# Reading a binder interface on a cupin domain, round by round

The target is a (S)-ureidoglycine aminohydrolase cupin domain-containing protein from Aeromicrobium. The binder, a 70-residue helical minibinder, covers a face of strands and loops where acidic side chains sit among small and hydrophobic ones.

Target sequence: MTTDRVLTDDALATTLTVDGLHPADVLAGTPVASSTELVAARGVEVGVWELTAGTVTDTEVDEVFIVLTGRGEVTFADGEVVPVAPGAVVRLRAGERTTWTITETLRKIYVLLPDTEDPPA

Starting binder sequence: NRRSELRREIRRTFKRQLKDLLESDDPDAERIYREMRRLFQRAIETQDEEELEAILEELERRYREFLAAQ

Folding the sequences together gives this model.
């Protein structure tokens, strides 16, 4: 049940729309990205995002995400490899180049953050 | 809904453009980035579908101008 207060009653079961990945961003497998916006207001967007098994690259925006299910790694331009699994909470900064290597379909809640004046990484 | 679809397209467009700006030698790249980032921020602030359409068009127009100047 969703209402003005309740954006979803189960983020794990929330219906998503396929996002379409640019072929140049797919490095391995046949991953599918999907998402839905739950709310957007005051420069903040909260939503659900999912990526099936495979490897993709991305350019990030200011975001915090919380992993609900799934497993993989996010590799950053400086070479840091961050494991992602249920319970992981990760900050992404605008301009970061990332590689997502997903081994079990990853579903996350994401929170897009209002702009800072910080330079891109 | 139409607004969320526009925000998704605006985000996709902005992220593609950001990648290109980060790789560019254009001396104006930082200014262009800030202008486009402001448009992206406004896309998350507004509830006006017509404003969202205008933001997407403006992002696409600025990107075409950036590419032409390369």
């Amino acid at each position: 049940m969703t209402t003005d207060r309740v954006l979803t009653d189960d983020a794990l079961a929330t219906t998503l729309t396929v996002d379409g990945l640019h072929p140049a961003d797919v490095l391995a497998g046949t991953p599918v990205a999907s998402s839905t916006e739950l709310v957007a207001a005051r420069g903040v967007e909260v939503g659900v995002w999912e990526l099936t098994a495979g490897t993709v690259t991305d350019t990030e925006v200011d975001e915090v995400f919380i992993v609900l299910t799934g497993r993989g790694e996010v590799t950053f331009a400086d070479g840091e490899v961050v494991p992602v699994a249920p319970g992981a909470v990760v900050r992404l900064r605008a301009g970061e180049r990332t590689t997502w290597t997903i081994t079990e379909t990853l579903r996350k809640i994401y929170v897009l953050l209002p702009d800072t004046e910080d330079p891109p990484a | 809904n139409r607004r969320s679809e526009l925000r998704r397209e605006i985000r996709r467009t902005f992220k593609r453009q950001l990648k290109d700006l980060l790789e560019s030698d254009d001396p104006d790249a930082e200014r262009i980035y800030r202008e486009m980032r402001r448009l992206f921020q406004r896309a998350i602030e507004t509830q006006d579908e017509e404003e969202l359409e205008a933001i997407l068009e403006e992002l696409e127009r600025r990107y075409r101008e950036f590419l032409a100047a390369q």

On the target, E37, E45 and D58 lie on strands, D19, D62 and D115 lie in loops, and V61 and L112 offer hydrophobic surface. The starting binder lays helix 1 and helix 2 across this face. Its R7, R8, R11, K15 and R37 pair with target acids, F14 and F40 rest on V61, and I44 sits near L112.

The structures and the outcomes given here are computed, not measured, and whether any of these designs binds is unknown. In each round, substitutions were made in the parent sequence, meaning the best-ranked sequence so far.

## Round 1: E30R/Q41T

Both positions are on helix 2. E30 had no steady target contact. Q41 packed on target P114 and D115, and its side chain hydrogen-bonded to the backbone of D115.

Predicted binding was essentially unchanged, so the starting design remained the parent sequence. T41 kept the hydrogen bond and the contact with P114 but no longer packed on D115, while R30 touched nothing. Threonine is smaller than glutamine but still polar, which may be why little changed.

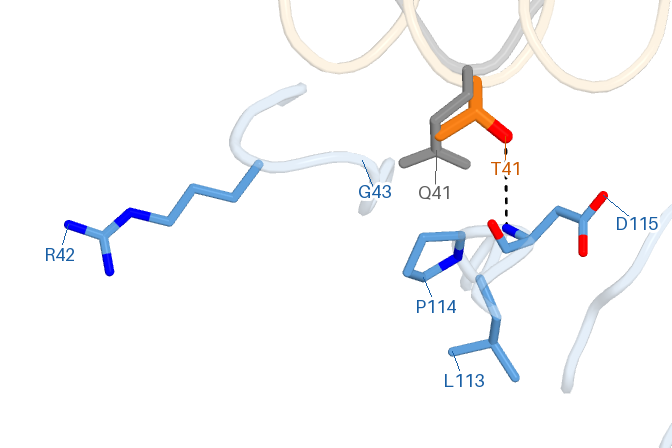
Q41T in close-up, with the old side chain in gray, the new one in orange and target residues including G43, P114 and D115 in blue. The close-ups each come from a single predicted structure, whose polar contacts are dashed; some don't hold up in repeat predictions, and the text doesn't count them.

## Round 2: S4D/I44F/E45D

S4, on helix 1, packed on target E37. On helix 2, I44 packed on target G43, V44, E45 and L112, and the binder's own E45 packed on target R42.

The trio was computed to be unfavorable, and the parent sequence stood. D4 placed a negative charge close to target E37, and that repulsion is a plausible cause. F44 kept G43, E45 and L112 but lost V44, while its backbone hydrogen-bonded with A41 and G43. D45 still packed on R42 and added a hydrogen bond to its backbone. The round cannot say which substitution did the harm.

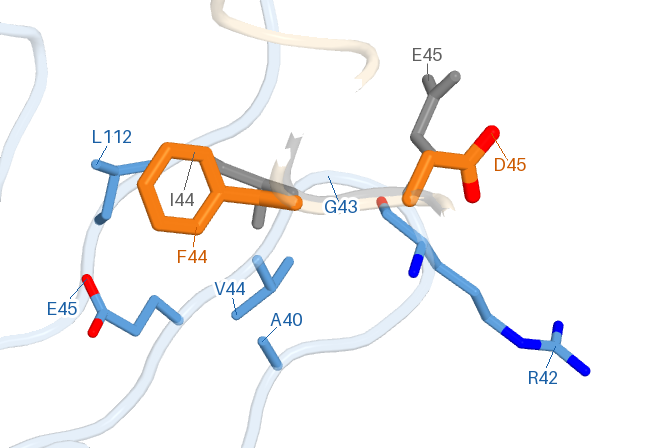
I44F and E45D in close-up, near target residues R42, G43, V44, E45 and L112.

## Round 3: I32R/Q41T/E45A

Again working from the starting design, this round changed three helix 2 positions. I32 had no steady contact, Q41 held P114 and D115 as before, and the binder's E45 packed on target R42.

Predicted binding was improved, and the triple variant became the parent sequence. T41 now packed on P114 alone, without the hydrogen bond to D115. A45 still packed on R42, and R32 touched nothing. Elsewhere, R37 gained contacts with D62 and the backbone of L113, while R16 lost its contacts with H22 and D25. Two of the substitutions made the binder more positive, which may suit so acidic a target face, but their shares cannot be separated.

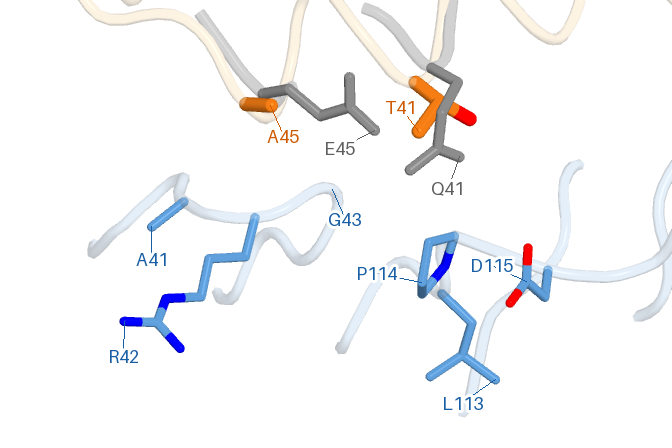
Q41T and E45A in close-up, near target residues R42, G43, P114 and D115.

## Round 4: S4N/F14I/T41Y

In the parent sequence, S4 packed on target E37, F14 (helix 1) on V61, and T41 on P114.

This combination was computed to be unfavorable and was not carried forward. N4 kept its contact with E37. Y41 packed on G43 and P114 and hydrogen-bonded to D62, but R37 lost its packing on D62 and its bond to the backbone of L113. I14 made only slight contact with V61. Isoleucine is smaller than phenylalanine and not aromatic, so weaker cover of V61 may have contributed.

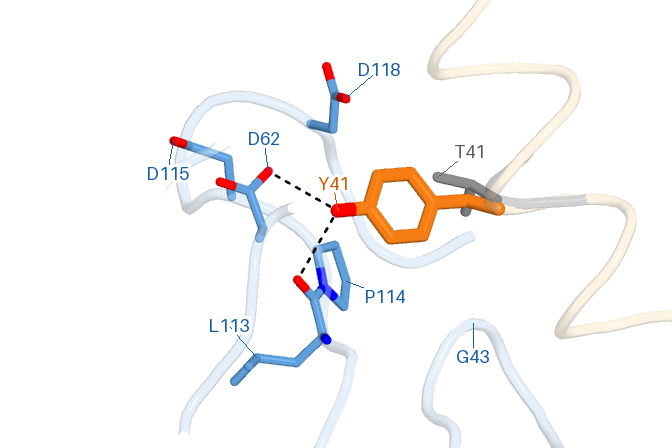
T41Y in close-up, near target residues G43, D62, P114 and D115.

## Round 5: R7L/R8K/K19H

All three positions are on helix 1. R7 formed a salt bridge with target E37 and packed on A40. R8 formed one with D19, packed on T17 and hydrogen-bonded to the backbone of V18. K19 packed on T59 and R97.

Predicted binding was strongly reduced, and the parent sequence was kept. K8 held its salt bridge with D19 and hydrogen-bonded to T17 and to the backbone of S35. H19 kept both of its contacts and added a hydrogen bond to T59. L7 only grazed E37 and A40. Leucine has no charge to offer E37, a likely part of the loss, even though the binder's R3 now paired with that residue.

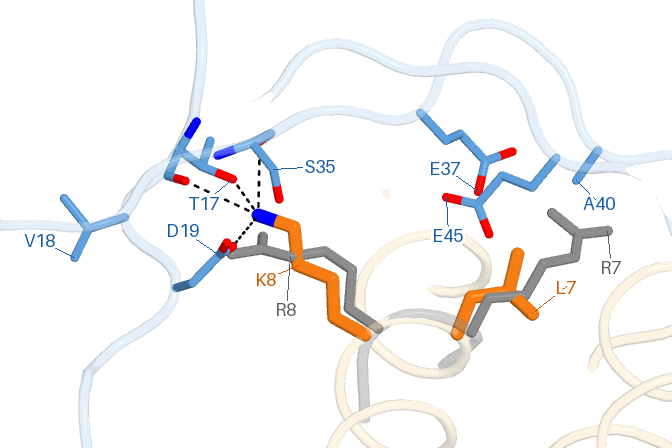
R7L and R8K in close-up, near target residues T17, D19, S35, E37 and A40.

## Round 6: K15R/R37N/F40Y

K15 (helix 1) formed a salt bridge with target D58 and packed on V61. On helix 2, R37 paired with D62 and hydrogen-bonded to the backbone of L113 and P114, while F40 packed on V61.

The result was a large predicted loss, and the parent sequence did not change. The binder also settled in a different pose, so contacts are harder to compare one by one. R15 paired with D19 instead of D58, N37 touched nothing steadily, and Y40 had little contact with V61. Asparagine carries no charge to pair with D62, which may have helped to loosen the original arrangement.

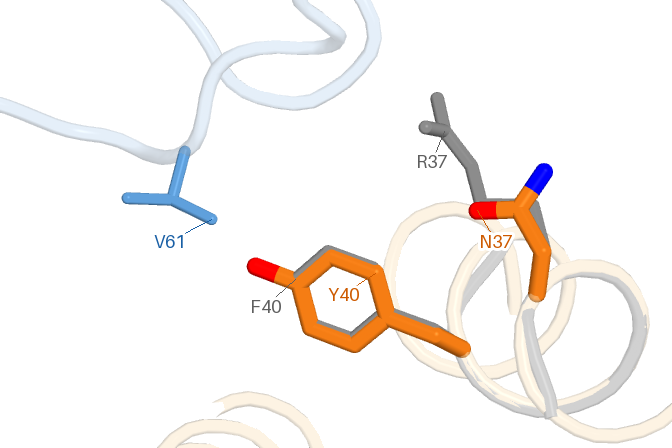
R37N and F40Y in close-up, with the old binder laid onto the new pose and target residue V61 drawn.

## Round 7: S4H/T41H/Q47V

S4 packed on target E37 and T41 on P114. Q47, in the loop after helix 2, used its side chain to hydrogen-bond to the backbone of A40.

Computed as unfavorable, the trio was set aside. H4 kept E37 and added a hydrogen bond to it. H41 packed on D115 instead of P114, and R37 again lost contacts with D62 and L113. V47 touched nothing steadily. Valine's side chain cannot hydrogen-bond, so the lost link to A40 is one reasonable explanation.

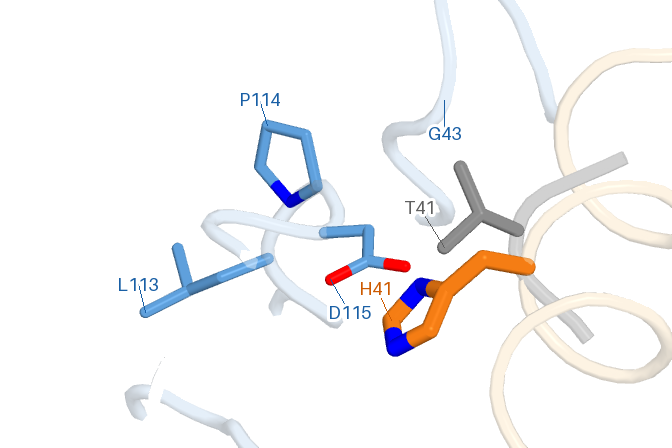
T41H in close-up, near target residues G43, L113, P114 and D115.

## Round 8: R8K/I44L

R8 formed a salt bridge with target D19, packed on T17 and hydrogen-bonded to the backbone of V18. I44 packed on A40, G43, V44, E45 and L112, with a backbone hydrogen bond to A41.

The pair was computed to be favorable and became the new parent sequence. K8 kept the salt bridge and hydrogen-bonded to S35. L44 packed on G43, E45 and L112, and its backbone bonded with both A41 and G43. Both substitutions preserved the character of the side chain, positive at 8 and hydrophobic at 44, but the contacts do not clearly explain the gain.

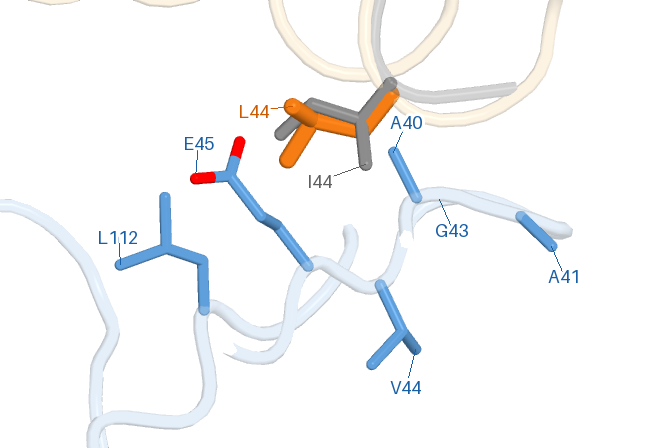
I44L in close-up, near target residues A40, G43, V44, E45 and L112.

## Round 9: S4A/R11T/L21A

These are three helix 1 positions. S4 packed on target E37, R11 formed a salt bridge with target E45, and L21 had no steady contact.

Predicted binding was reduced, leaving the parent sequence in place. A4 still packed on E37, and A21 touched nothing, as before. T11 made no steady contact, and R37 lost its bond to the backbone of L113. The missing positive charge opposite target E45 is the likeliest reason, though the round does not isolate it.

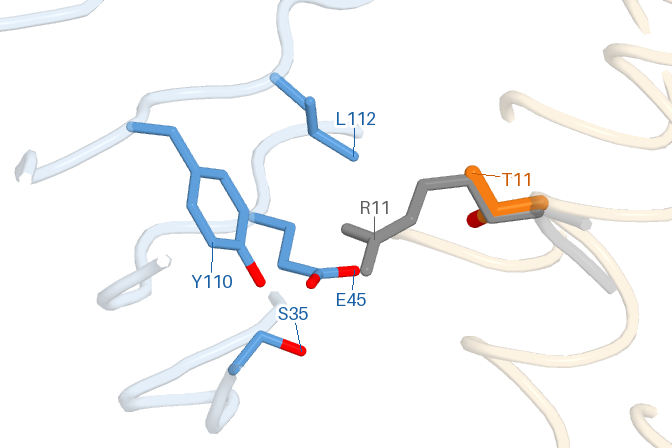
R11T in close-up, near target residues S35, E45, Y110 and L112.

## Round 10: R12N/K15H/R37H

R12 (helix 1) made slight contact with target G20. K15 paired with D58 and packed on V61. R37 formed salt bridges with both D62 and D115 and hydrogen-bonded to the backbone of L113 and P114.

The combination was computed to be highly unfavorable, and the parent sequence held. N12 made slight contact with D19. H15 kept V61 and hydrogen-bonded to D58 and to the backbone of T59. H37 was left with only faint contact with D62 and A94. Histidine is shorter than arginine and often uncharged, so it was probably a poor substitute between two acids.

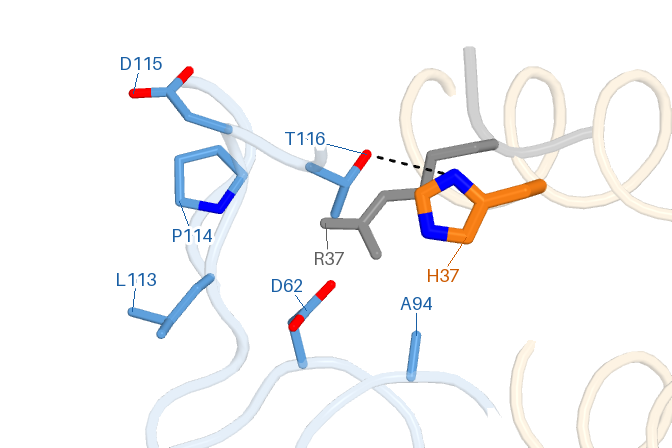
R37H in close-up, near target residues D62, A94, L113, P114 and D115.

## Round 11: N1S/S4A

N1, at the start of the chain, had no steady contact, and S4 packed on target E37.

Predicted binding was unchanged, and the parent sequence was retained. S1 touched nothing, and A4 still packed on E37. Serine and alanine are both small, which fits the lack of effect.

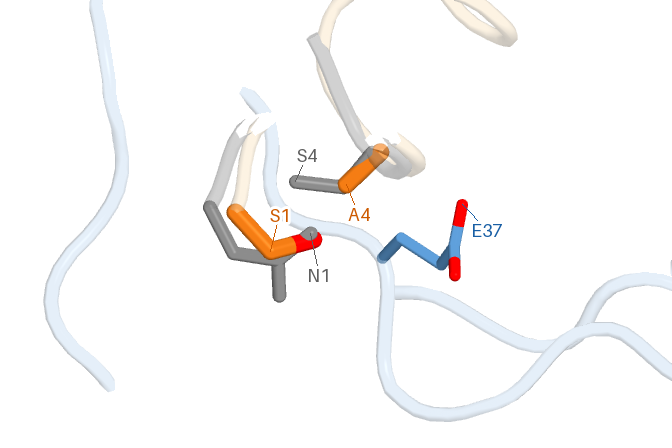
N1S and S4A in close-up, with target residue E37.

## Round 12: E9Q/Q17F/E57A

E9 and Q17 are on helix 1 and E57 is on helix 3. None of them had a steady target contact.

No real change in binding was predicted, so the parent sequence stayed. The new residues made no steady contact either, the simplest explanation for the flat result.

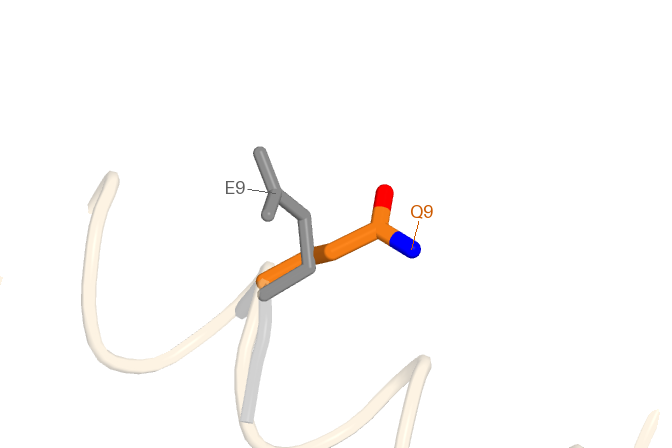
E9Q in close-up, with no target residue close enough to be drawn.

## Round 13: E30I/L44A

E30 had no steady contact. L44 packed on target G43, E45 and L112, with backbone hydrogen bonds to A41 and G43.

The pair was computed to be unfavorable and was dropped. I30 remained without contact. A44 kept both backbone bonds and packed on G43 and V44, but lost E45 and L112. Alanine's smaller hydrophobic side chain probably explains part of the loss.

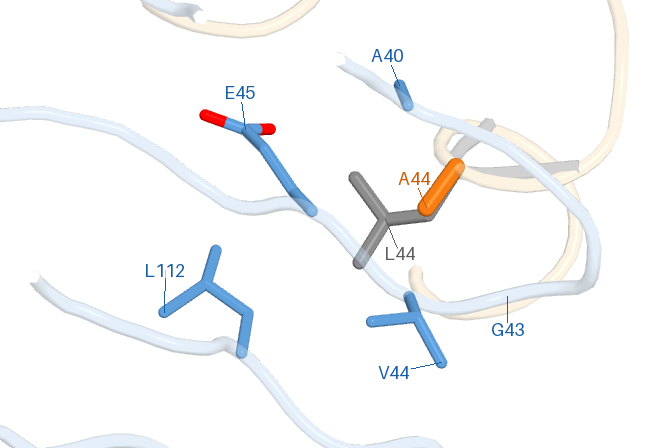
L44A in close-up, near target residues G43, V44, E45 and L112.

## Round 14: S4K/K15Y/A45T

S4 packed on target E37, K15 paired with D58 and packed on V61, and A45 packed on R42.

Predicted binding fell sharply, and the parent sequence was kept. K4 stayed on E37 and hydrogen-bonded to its backbone. T45 exchanged its packing on R42 for a hydrogen bond to the backbone of G43. Y15 still packed on V61 but lost the salt bridge with D58, and F40 came away from V61. Tyrosine brings no positive charge to D58, a likely contributor.

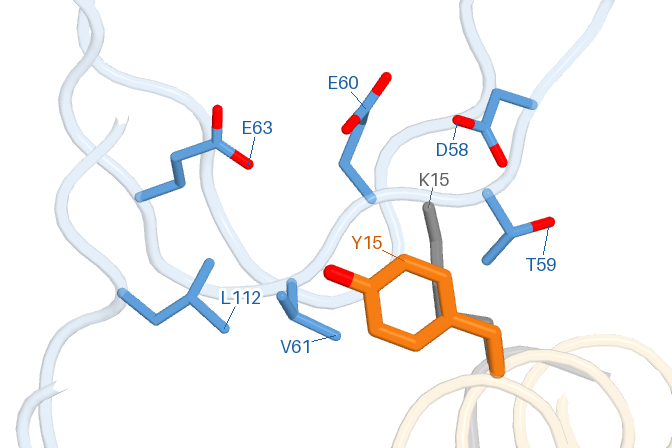
K15Y in close-up, near target residues D58, T59, E60 and V61.

## Round 15: K19W/Q47L

K19 packed on target T59 and R97, and the side chain of Q47 hydrogen-bonded to the backbone of A40.

This pair was computed to be unfavorable, and the parent sequence remained. W19 kept both of its contacts, whereas L47 had none. Leucine, like the valine tried earlier, cannot supply the side-chain hydrogen bond, which may account for the loss.

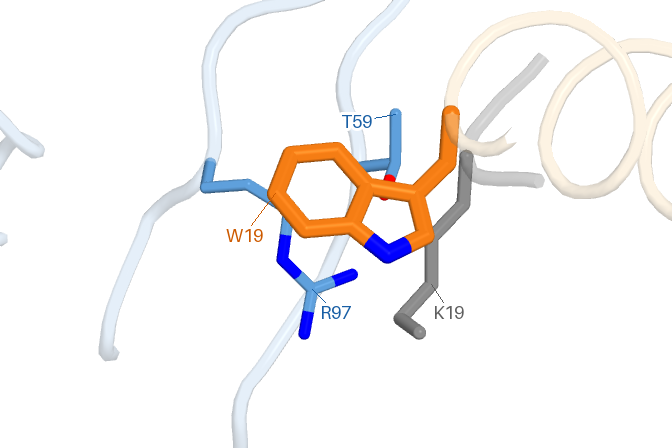
K19W in close-up, near target residues T59 and R97.

## Round 16: L22V/L44K/A45I

L22 (helix 1) packed on target G95, L44 on G43, E45 and L112, and A45 on R42.

Predicted binding was strongly reduced, and the parent sequence stood. The model gave no reliable placement for the variant, so its contacts cannot be read. Putting a charged lysine where leucine had packed on L112 is a plausible cause, but the other two substitutions could also have contributed.

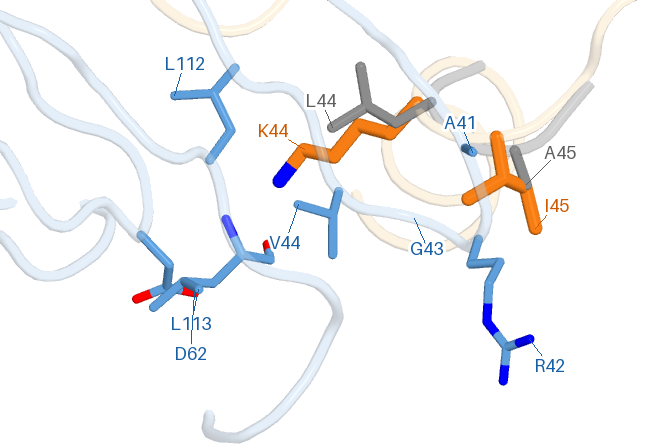
L44K and A45I in close-up, laid onto the earlier design's pose, near target residues R42, G43, V44 and L112.

## The best design

The best-ranked sequence was the one from round 8. It differs from the start by R8K, I32R, Q41T, I44L and E45A, and its predicted interface is confident.

Final binder sequence: NRRSELRKEIRRTFKRQLKDLLESDDPDAERRYREMRRLFTRALATQDEEELEAILEELERRYREFLAAQ

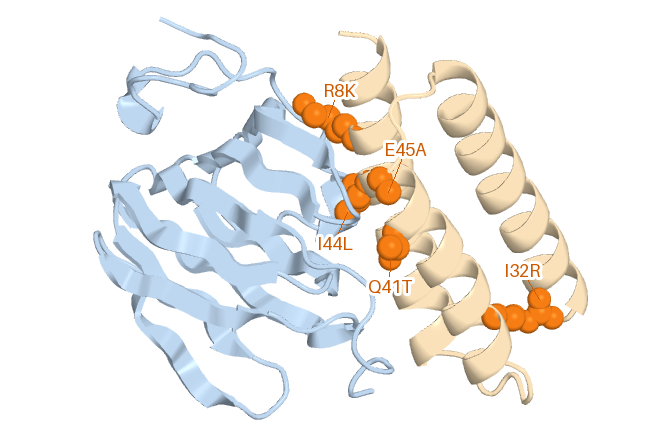
The whole final complex, with the target in pale blue, the binder in pale orange and the side chains that differ from the start as orange spheres.

## What this target wants from a binder

The predictions favor positive side chains facing the target's acids: R7 toward E37, K8 toward D19, R11 toward E45, K15 toward D58, and R37 between D62 and D115. Every round that removed the charge at 7, 11 or 37, or replaced K15, was predicted to lose binding, though always alongside other substitutions. At position 8, lysine appeared in the best design.

Hydrophobic side chains are favored where the surface is hydrophobic. F14 and F40 cover V61, and L44 reaches L112. Alanine and lysine at 44 both came with losses, as did phenylalanine, so a mid-sized aliphatic residue looks safest. L18 and L22 pack around G95, but L18 was never varied and L22 only once, in a combination.

Some positions have narrower needs. Q47 is best kept for its hydrogen bond to A40, since both hydrophobic replacements accompanied losses. Threonine suits 41, where tyrosine and histidine appeared only in weaker combinations. Alanine is favored at 45. Position 4 accepts serine or alanine, but a negative charge beside E37 is best avoided. Positions without target contact, such as 1, 9, 17 and 57, offered no predicted gain, so design effort is better spent on the interface.